Designing a minibinder against a UBC core domain-containing protein from Rotaria

Target sequence: MIAPIRISMTRDTVQIRRLYREIQQLKKLSSSIFLLDYDPFSDDDESLTGSKAVPSLLIAGRILPTSEPFRQRSFRISITLTPEYPFEPPAVRFLTPIYHPNIMENGTICIKLLNGYWNYNPCVTFSDIIIAVEKQISTPDLEFSIRPNVAMEYMEKREEYNRQALQYVLQWGLPRV

Starting minibinder sequence: MTDEERRELRERLKEELYEAVRSGELDEFILNERISQLDPDDEEDRAFIKWLRISYAYYINNQ

Computed backbone of the complex, before any changes:
Amino acid sequence: MIAPIRISMTRDTVQIRRLYREIQQLKKLSSSIFLLDYDPFSDDDESLTGSKAVPSLLIAGRILPTSEPFRQRSFRISITLTPEYPFEPPAVRFLTPIYHPNIMENGTICIKLLNGYWNYNPCVTFSDIIIAVEKQISTPDLEFSIRPNVAMEYMEKREEYNRQALQYVLQWGLPRV
Amino acid sequence: MTDEERRELRERLKEELYEAVRSGELDEFILNERISQLDPDDEEDRAFIKWLRISYAYYINNQ
Repeated sequence: MIAPIRISMTRDTVQIRRLYREIQQLKKLSSSIFLLDYDPFSDDDESLTGSKAVPSLLIAGRILPTSEPFRQRSFRISITLTPEYPFEPPAVRFLTPIYHPNIMENGTICIKLLNGYWNYNPCVTFSDIIIAVEKQISTPDLEFSIRPNVAMEYMEKREEYNRQALQYVLQWGLPRV
Repeated sequence: MTDEERRELRERLKEELYEAVRSGELDEFILNERISQLDPDDEEDRAFIKWLRISYAYYINNQ
């Protein structure tokens, strides 16, 4: 079944312009809590840009936590977009292992800002997401923890939690520069 | 309407929004017609109505 090709300049252009704006904002933010490692618009093959259809896109960088023990290192995260972005929330995933009540072993993070229609909307920016991620690392959400054993340890055996978190930081964490 | 039927309605309306955005056919009449299918006394439907309105505002402001 072949539909006529329609140039959808409005949707594709809006999404690409939005993404470019978000990347520029991340570059400005990156001196304090985030370092952008992969910029899909710089140094890439320009023959792959400017196309009509916008596939899923990957942005990657390192979060720079401000709280102990995580502030000793940095942690790689990815932001993955679907074709429905910004109407559909991006997916955030930790690529560097981290011991935390709100981050699964596979790197999935549970952030209220990105949780369904109730909290996410197209006005949420990558900068908002990075700030929310850093804040979540510093202040775990213990009411909606996806790692209940770690959350219990945080609440009831804080010294043991700190020891385990530090062990992960020293084993897996990346340089902050 | 059951909670499951309400969830299915919300999913259907979400997909219809995506399609209307892709085609450039979303307007205030369509938005209001979609909202009229939801129950503002239901907490989940109320949150979804809010999402529809914010998404529409974003769409209009980025044309």

All structures and binding outcomes described here are computed predictions, with no experimental measurement behind them.

1. What does Ser23→Arg do to the starting design, our first template? The binder's Ser23 lies in helix 1 and has no lasting contact with the target. Predicted affinity is essentially unchanged, so the template stays. The arginine finds no partner either, and its added length and positive charge appear to go unused.

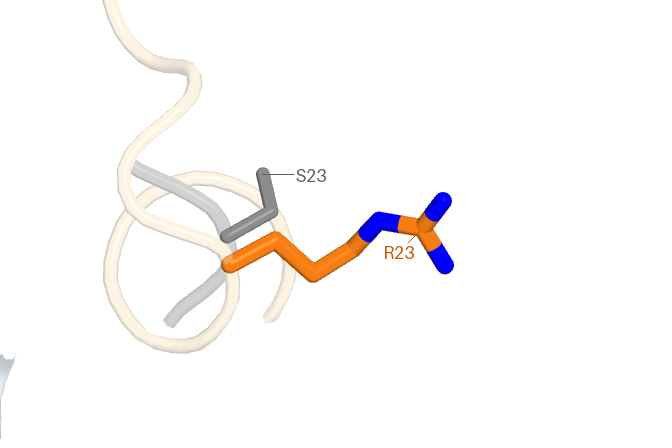
Ser23→Arg, with no target residue near enough to draw; close-ups show the old side chain in gray, the new one in orange and target residues in blue. In every panel, a dashed line is a polar contact in that particular model; the text counts only contacts that most of the models share.

2. How does the binder respond to Leu17→Tyr, Tyr18→His and Phe48→Leu together? In helix 1, Leu17 grazes the target's Phe87, while Tyr18 rests against its Glu84 and Phe87. In helix 3, Phe48 meets the target's Tyr117. Predicted affinity decreases sharply, and the variant is dropped. It cannot be placed reliably on the target, so its contacts are unknown. Adding polar groups near Phe87 or removing the ring beside Tyr117 could be costly, but the effects cannot be separated.

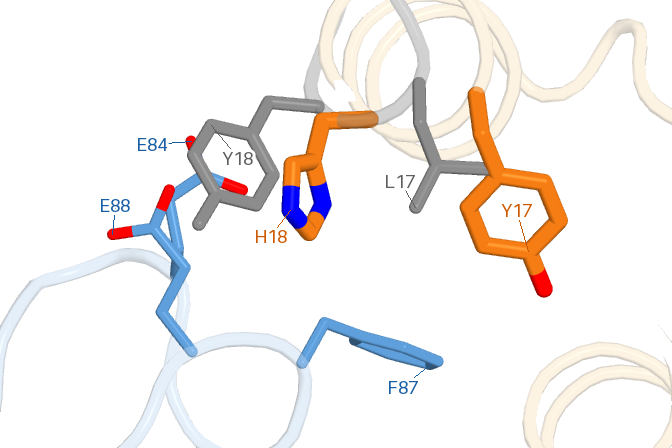
Tyr18→His and Leu17→Tyr, shown with the target's Glu84, Phe87 and Glu88.

3. What happens with Tyr58→Ile in helix 3? The binder's tyrosine donates or accepts a hydrogen bond with the target's Arg18 and lies against its Pro86, Phe87 and Pro122. The substitution decreases predicted affinity and is not kept. No dependable binding geometry emerges. Isoleucine is hydrophobic, but it is short and branched, and it probably cannot cover these target residues as a flat aromatic ring does.

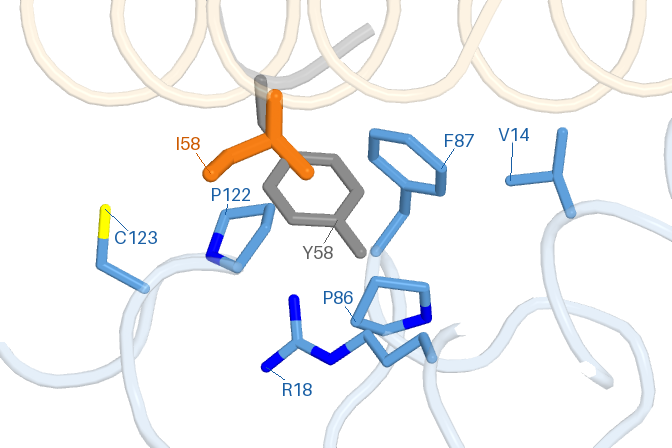
Tyr58→Ile amid the target's Val14, Arg18, Pro86, Phe87, Pro122 and Cys123.

4. How does Lys14→Trp fare? At this stage the binder's Lys14, in helix 1, makes no consistent contact with the target. With tryptophan there, predicted affinity decreases, and the template remains the starting design. The modelled complex is too uncertain to show what the ring touches. A rigid, bulky group may be harder to accommodate here than a flexible lysine, though the contacts offer no explanation.

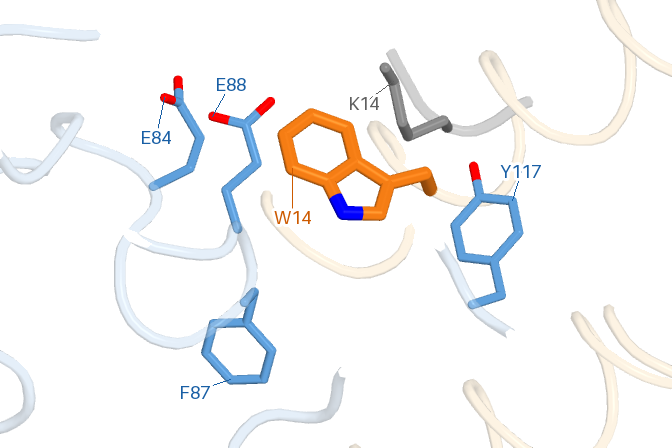
Lys14→Trp, with the target's Glu84, Phe87, Glu88 and Tyr117.

5. What comes of combining Leu17→Phe, Tyr18→Leu and Asp45→Asn? The binder's Leu17 only brushes the target's Phe87, Tyr18 touches the target's Glu84 and Phe87, and Asp45 in helix 3 has no regular partner across the interface. Predicted affinity increases, and this variant becomes the template. Phe17 now sits firmly against Phe87, Leu18 keeps both of the tyrosine's partners, and Asn45 stays out of contact. The binder's Trp51 also gains a contact with Phe87, while its Tyr59 loses one. A better nonpolar fit around that target ring is a plausible reason, and it would agree with the poor showing of the more polar pair in variant 2. Both variants carry three substitutions, however, so no single one can be held responsible.

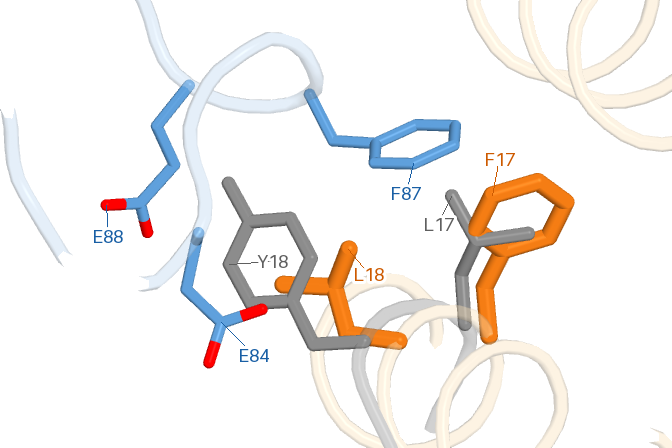
Tyr18→Leu and Leu17→Phe, shown with the target's Glu84, Phe87 and Glu88.

6. Where does Tyr58→His take the new template? The binder's Tyr58 still combines a hydrogen bond to the target's Arg18 with contacts to its Pro86, Phe87 and Pro122. The result is a decrease in predicted affinity, so tyrosine stays. Histidine preserves the hydrogen bond and the contact with Pro122, but it loses Pro86 and Phe87. The hydrogen bond alone therefore seems insufficient. Taken with the isoleucine variant, this suggests that the position depends on a broad ring surface.

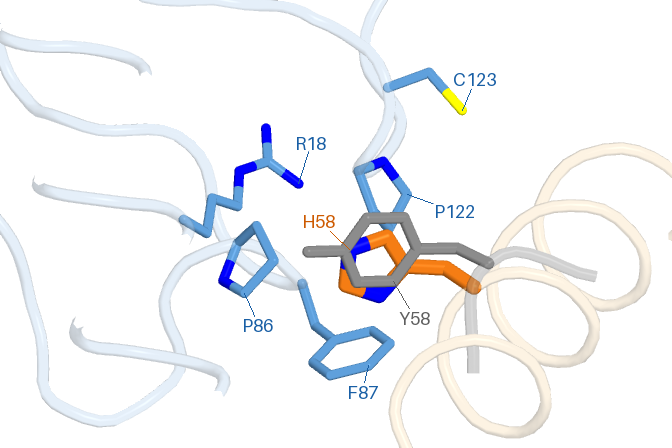
Tyr58→His beside the target's Arg18, Pro86, Phe87, Pro122 and Cys123.

7. What is the effect of Ser55→Trp? This small binder residue in helix 3 lies against the target's Phe87 and Pro122. Predicted affinity decreases steeply, and the substitution is discarded. The variant has no trustworthy placement on the target. Since even serine reaches both target residues, there is probably little spare room, and a tryptophan could hold the helix away from the surface.

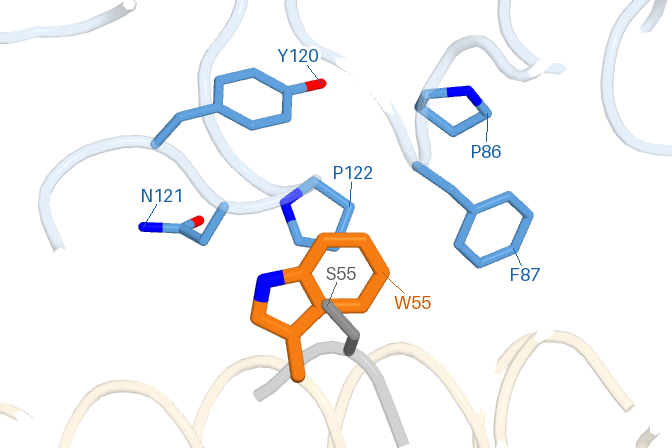
Ser55→Trp, with the target's Pro86, Phe87, Tyr120, Asn121 and Pro122.

8. What follows from Glu43→Asp, near the beginning of helix 3? In the template, the binder's Glu43 leans on the target's Trp118. Predicted affinity holds about level, and glutamate is retained. Aspartate has the same charge on a side chain one carbon shorter, and it still touches Trp118. This contact seems insensitive to such a modest change in length.

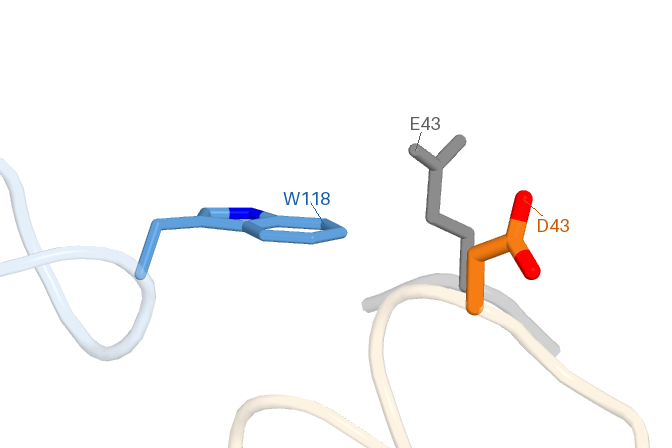
Glu43→Asp next to the target's Trp118.

9. How does the template respond to Tyr58→Trp? The binder's tyrosine, as before, is hydrogen-bonded to the target's Arg18 and touches its Pro86, Phe87 and Pro122. This substitution increases predicted affinity and is carried forward. Trp58 gives up the hydrogen bond but lies against Arg18 instead. It keeps Pro86, Phe87 and Pro122, and extends to the target's Val14 and Cys123. The likely advantage is the larger ring, which covers a patch formed by a target helix and neighbouring loops. That reading fits the whole series at this position: isoleucine and histidine offer less surface than tyrosine and lower predicted affinity, while tryptophan offers more and raises it.

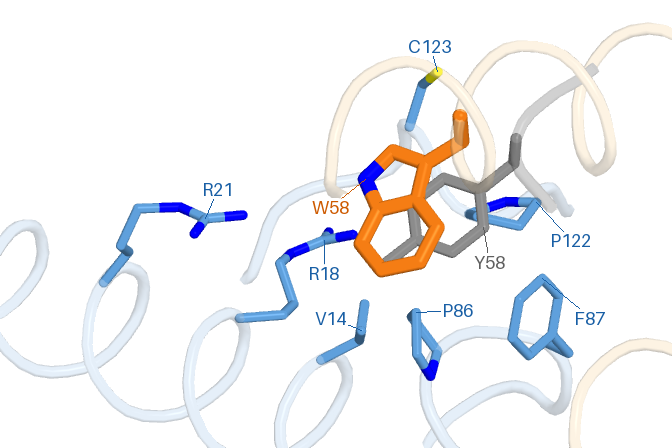
Tyr58→Trp amid the target's Val14, Arg18, Arg21, Pro86, Phe87, Pro122 and Cys123.

10. What does Lys50→Gln do? The binder's Lys50, in helix 3, has no persistent contact with the target. An increase in predicted affinity follows, and Gln50 joins the template. The glutamine makes only a glancing contact with the target's Trp118. A neutral amide may sit more comfortably at this edge of the interface than a charged lysine, but so light a touch does not fully explain the gain.

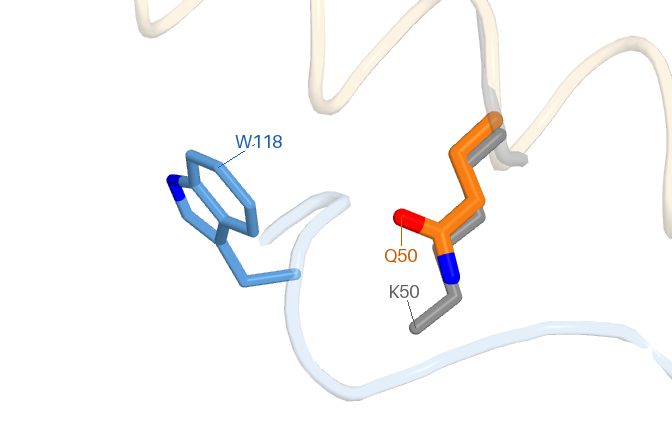
Lys50→Gln near the target's Trp118.

11. What happens when Ser23→Arg, Arg34→Leu and Asp42→Asn are made at once? These binder positions lie in helix 1, helix 2 and a loop, respectively, and none engages the target in a sustained way. Predicted affinity stays about where it was, and the three are left out. The new side chains also remain unengaged. The target may be largely indifferent to them, although opposing effects could cancel within the combination.

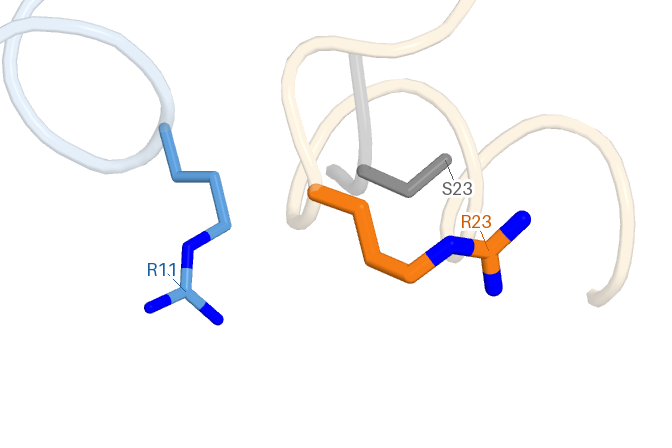
Ser23→Arg, shown with the target's Arg11.

12. How does Val21→Ala fare in helix 1? The binder's valine rests on the target's Phe87, alongside Phe17 and Leu18 of the same helix. Predicted affinity decreases, so Val21 is kept. Alanine no longer holds any contact with the target. Removing the valine's two methyl groups probably leaves a gap in the nonpolar surface around Phe87, showing how a modest side chain can matter when it completes a cluster.

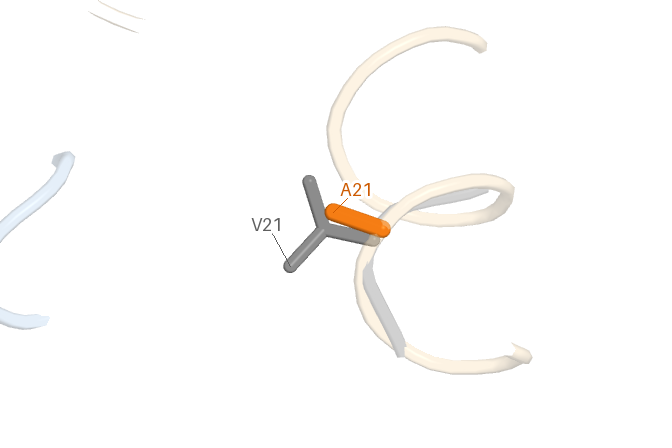
Val21→Ala, with the old binder superimposed on the new pose and no target residue near enough to draw.

13. What does Ser23→Arg do by itself on the present template? The binder's Ser23 still has no stable partner on the target. Here predicted affinity decreases, and serine stays. Arg23 forms no lasting contact, so the contacts do not account for the loss. The same substitution made little difference in the starting design or with its companions in variant 11. Its effect may depend on the surrounding sequence or reflect variation in the predictions, and in no case is it an improvement.

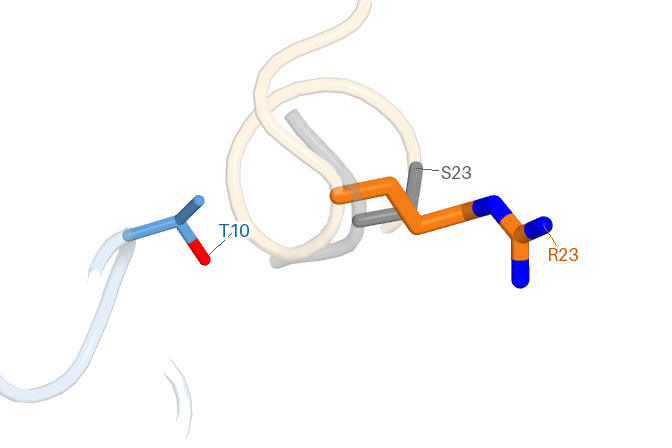
Ser23→Arg, shown with the target's Thr10.

14. What comes of Ile54→Thr in helix 3? The binder's isoleucine lies against the target's Asn121. The variant shows a decrease in predicted affinity and is set aside. Threonine still touches Asn121, so the partner is unchanged, but the side chain is smaller and more polar. Isoleucine probably buries more surface here. A polar target residue does not necessarily call for a polar neighbour, especially when no new hydrogen bond appears.

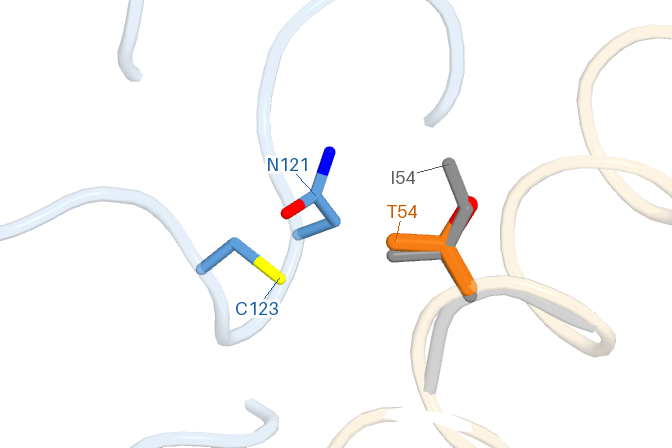
Ile54→Thr beside the target's Asn121 and Cys123.

15. What is the effect of Glu8→Ile? The binder's Glu8 sits early in helix 1, without a regular contact on the target. There is little change in predicted affinity, and the template keeps its glutamate. Isoleucine makes no steady contact either. Added hydrophobic surface presumably brings no benefit where the target offers nothing to bury it against.

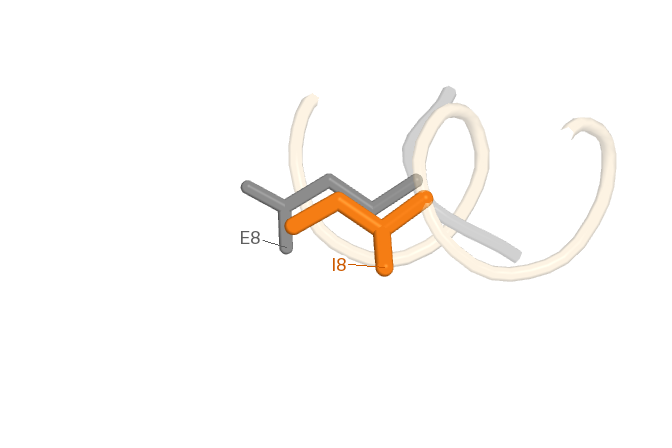
Glu8→Ile, with no target residue within drawing range.

16. How does Asp42→Asn behave on its own? The binder's Asp42 lies in the loop before helix 3 and has no consistent target partner. Predicted affinity is much the same, so the substitution is not adopted. Asn42 likewise stays off the target. In agreement with variant 11, the negative charge at this position appears to matter little to predicted binding.

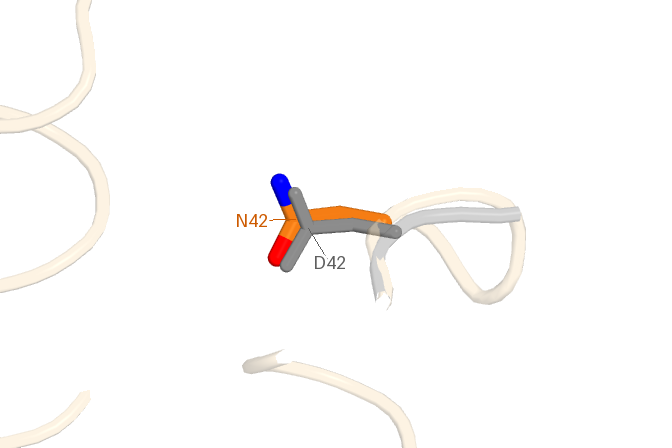
Asp42→Asn, with no target residue close enough to be shown.

17. Where does Trp51→Ile lead? From the middle of helix 3, the binder's tryptophan spans the target's Phe87, Tyr117 and Asn121. Predicted affinity decreases by a large margin, and Trp51 stays. Isoleucine keeps Tyr117 and picks up the target's Trp118 and Asn119, but loses Phe87 and Asn121. Other contacts shift too. The binder's Glu44 now meets Trp118 and its Tyr59 meets Phe87, while its Ala47 leaves Tyr117 and its Asn62 loses a backbone hydrogen bond with the target's Arg17. The broad tryptophan ring probably bridges two target loops and sets how the whole helix lies, a role the replacement contacts do not fill.

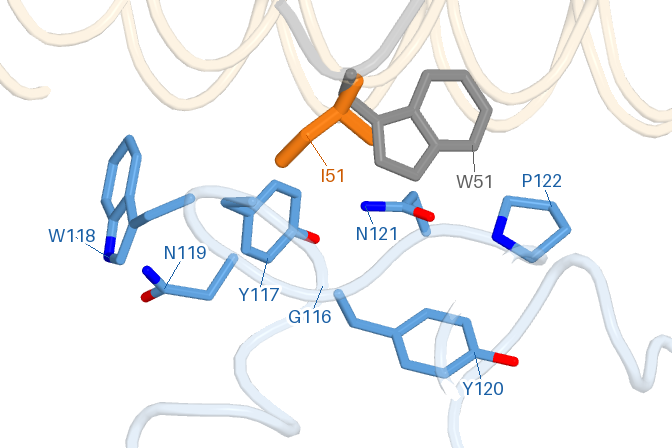
Trp51→Ile along the target's stretch from Gly116 to Pro122, including Tyr117, Trp118, Asn119 and Asn121.

18. What happens with Ser55→Asn? The binder's Ser55 remains tucked against the target's Phe87 and Pro122. A large decrease in predicted affinity results, and serine is retained. The modelled complex is too unreliable for new contacts to be read. Asparagine is polar like serine and only moderately bigger, yet it shares the outcome of tryptophan. Limited space is the simplest explanation for both, although burying an amide against nonpolar rings could add to the cost.

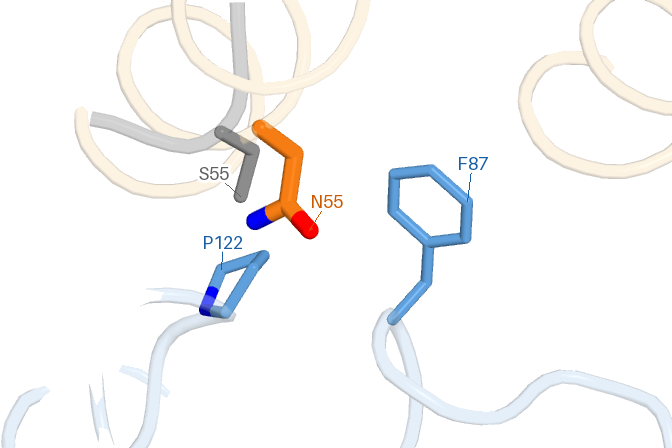
Ser55→Asn next to the target's Phe87 and Pro122.

The best design overall is variant 10, which carries Leu17→Phe, Tyr18→Leu, Asp45→Asn, Lys50→Gln and Tyr58→Trp. Its predicted affinity is far higher than that of the starting design, and its interface is modelled with confidence.

Final minibinder sequence: MTDEERRELRERLKEEFLEAVRSGELDEFILNERISQLDPDDEENRAFIQWLRISYAWYINNQ

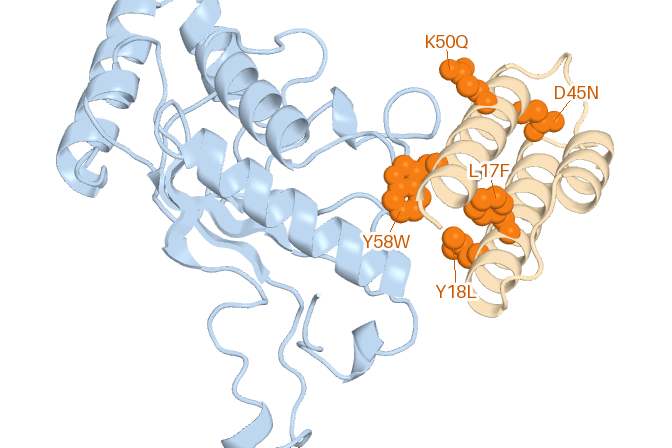
The whole final complex, with the target in pale blue, the binder in pale orange and the side chains that differ from the start as orange spheres.

The predictions favor a binder that surrounds the target's Phe87 with closely fitting side chains from helices 1 and 3. Helix 1 supplies the nonpolar Phe17, Leu18 and Val21, the first two supported only as part of a combined change. Helix 3 supplies two large aromatics: Trp51 links the target's Phe87 to its Tyr117 and Asn121, and Trp58 covers the target surface from Val14 and Arg18 to Pro86, Phe87, Pro122 and Cys123. Between them, the predictions favor a small serine at binder position 55 and a hydrophobic isoleucine at 54, with glutamine preferred to lysine at 50.

Around this centre in the final model, the binder's Lys14, Ala47 and Phe48 touch the target's Tyr117, and Ala47 also meets its Trp118. The binder's Arg22 forms a salt bridge with the target's Glu84, and its Asn62 makes hydrogen bonds with the target's Arg17 and Arg21, although neither of these binder residues is tested by substitution.

The substitutions tried at binder positions 8, 23, 34, 42 and 43 bring no predicted gain. What the predictions most disfavor is shrinking the side chains at 21, 51, 54 or 58, placing tryptophan at 14, or putting a larger residue into the narrow space at 55.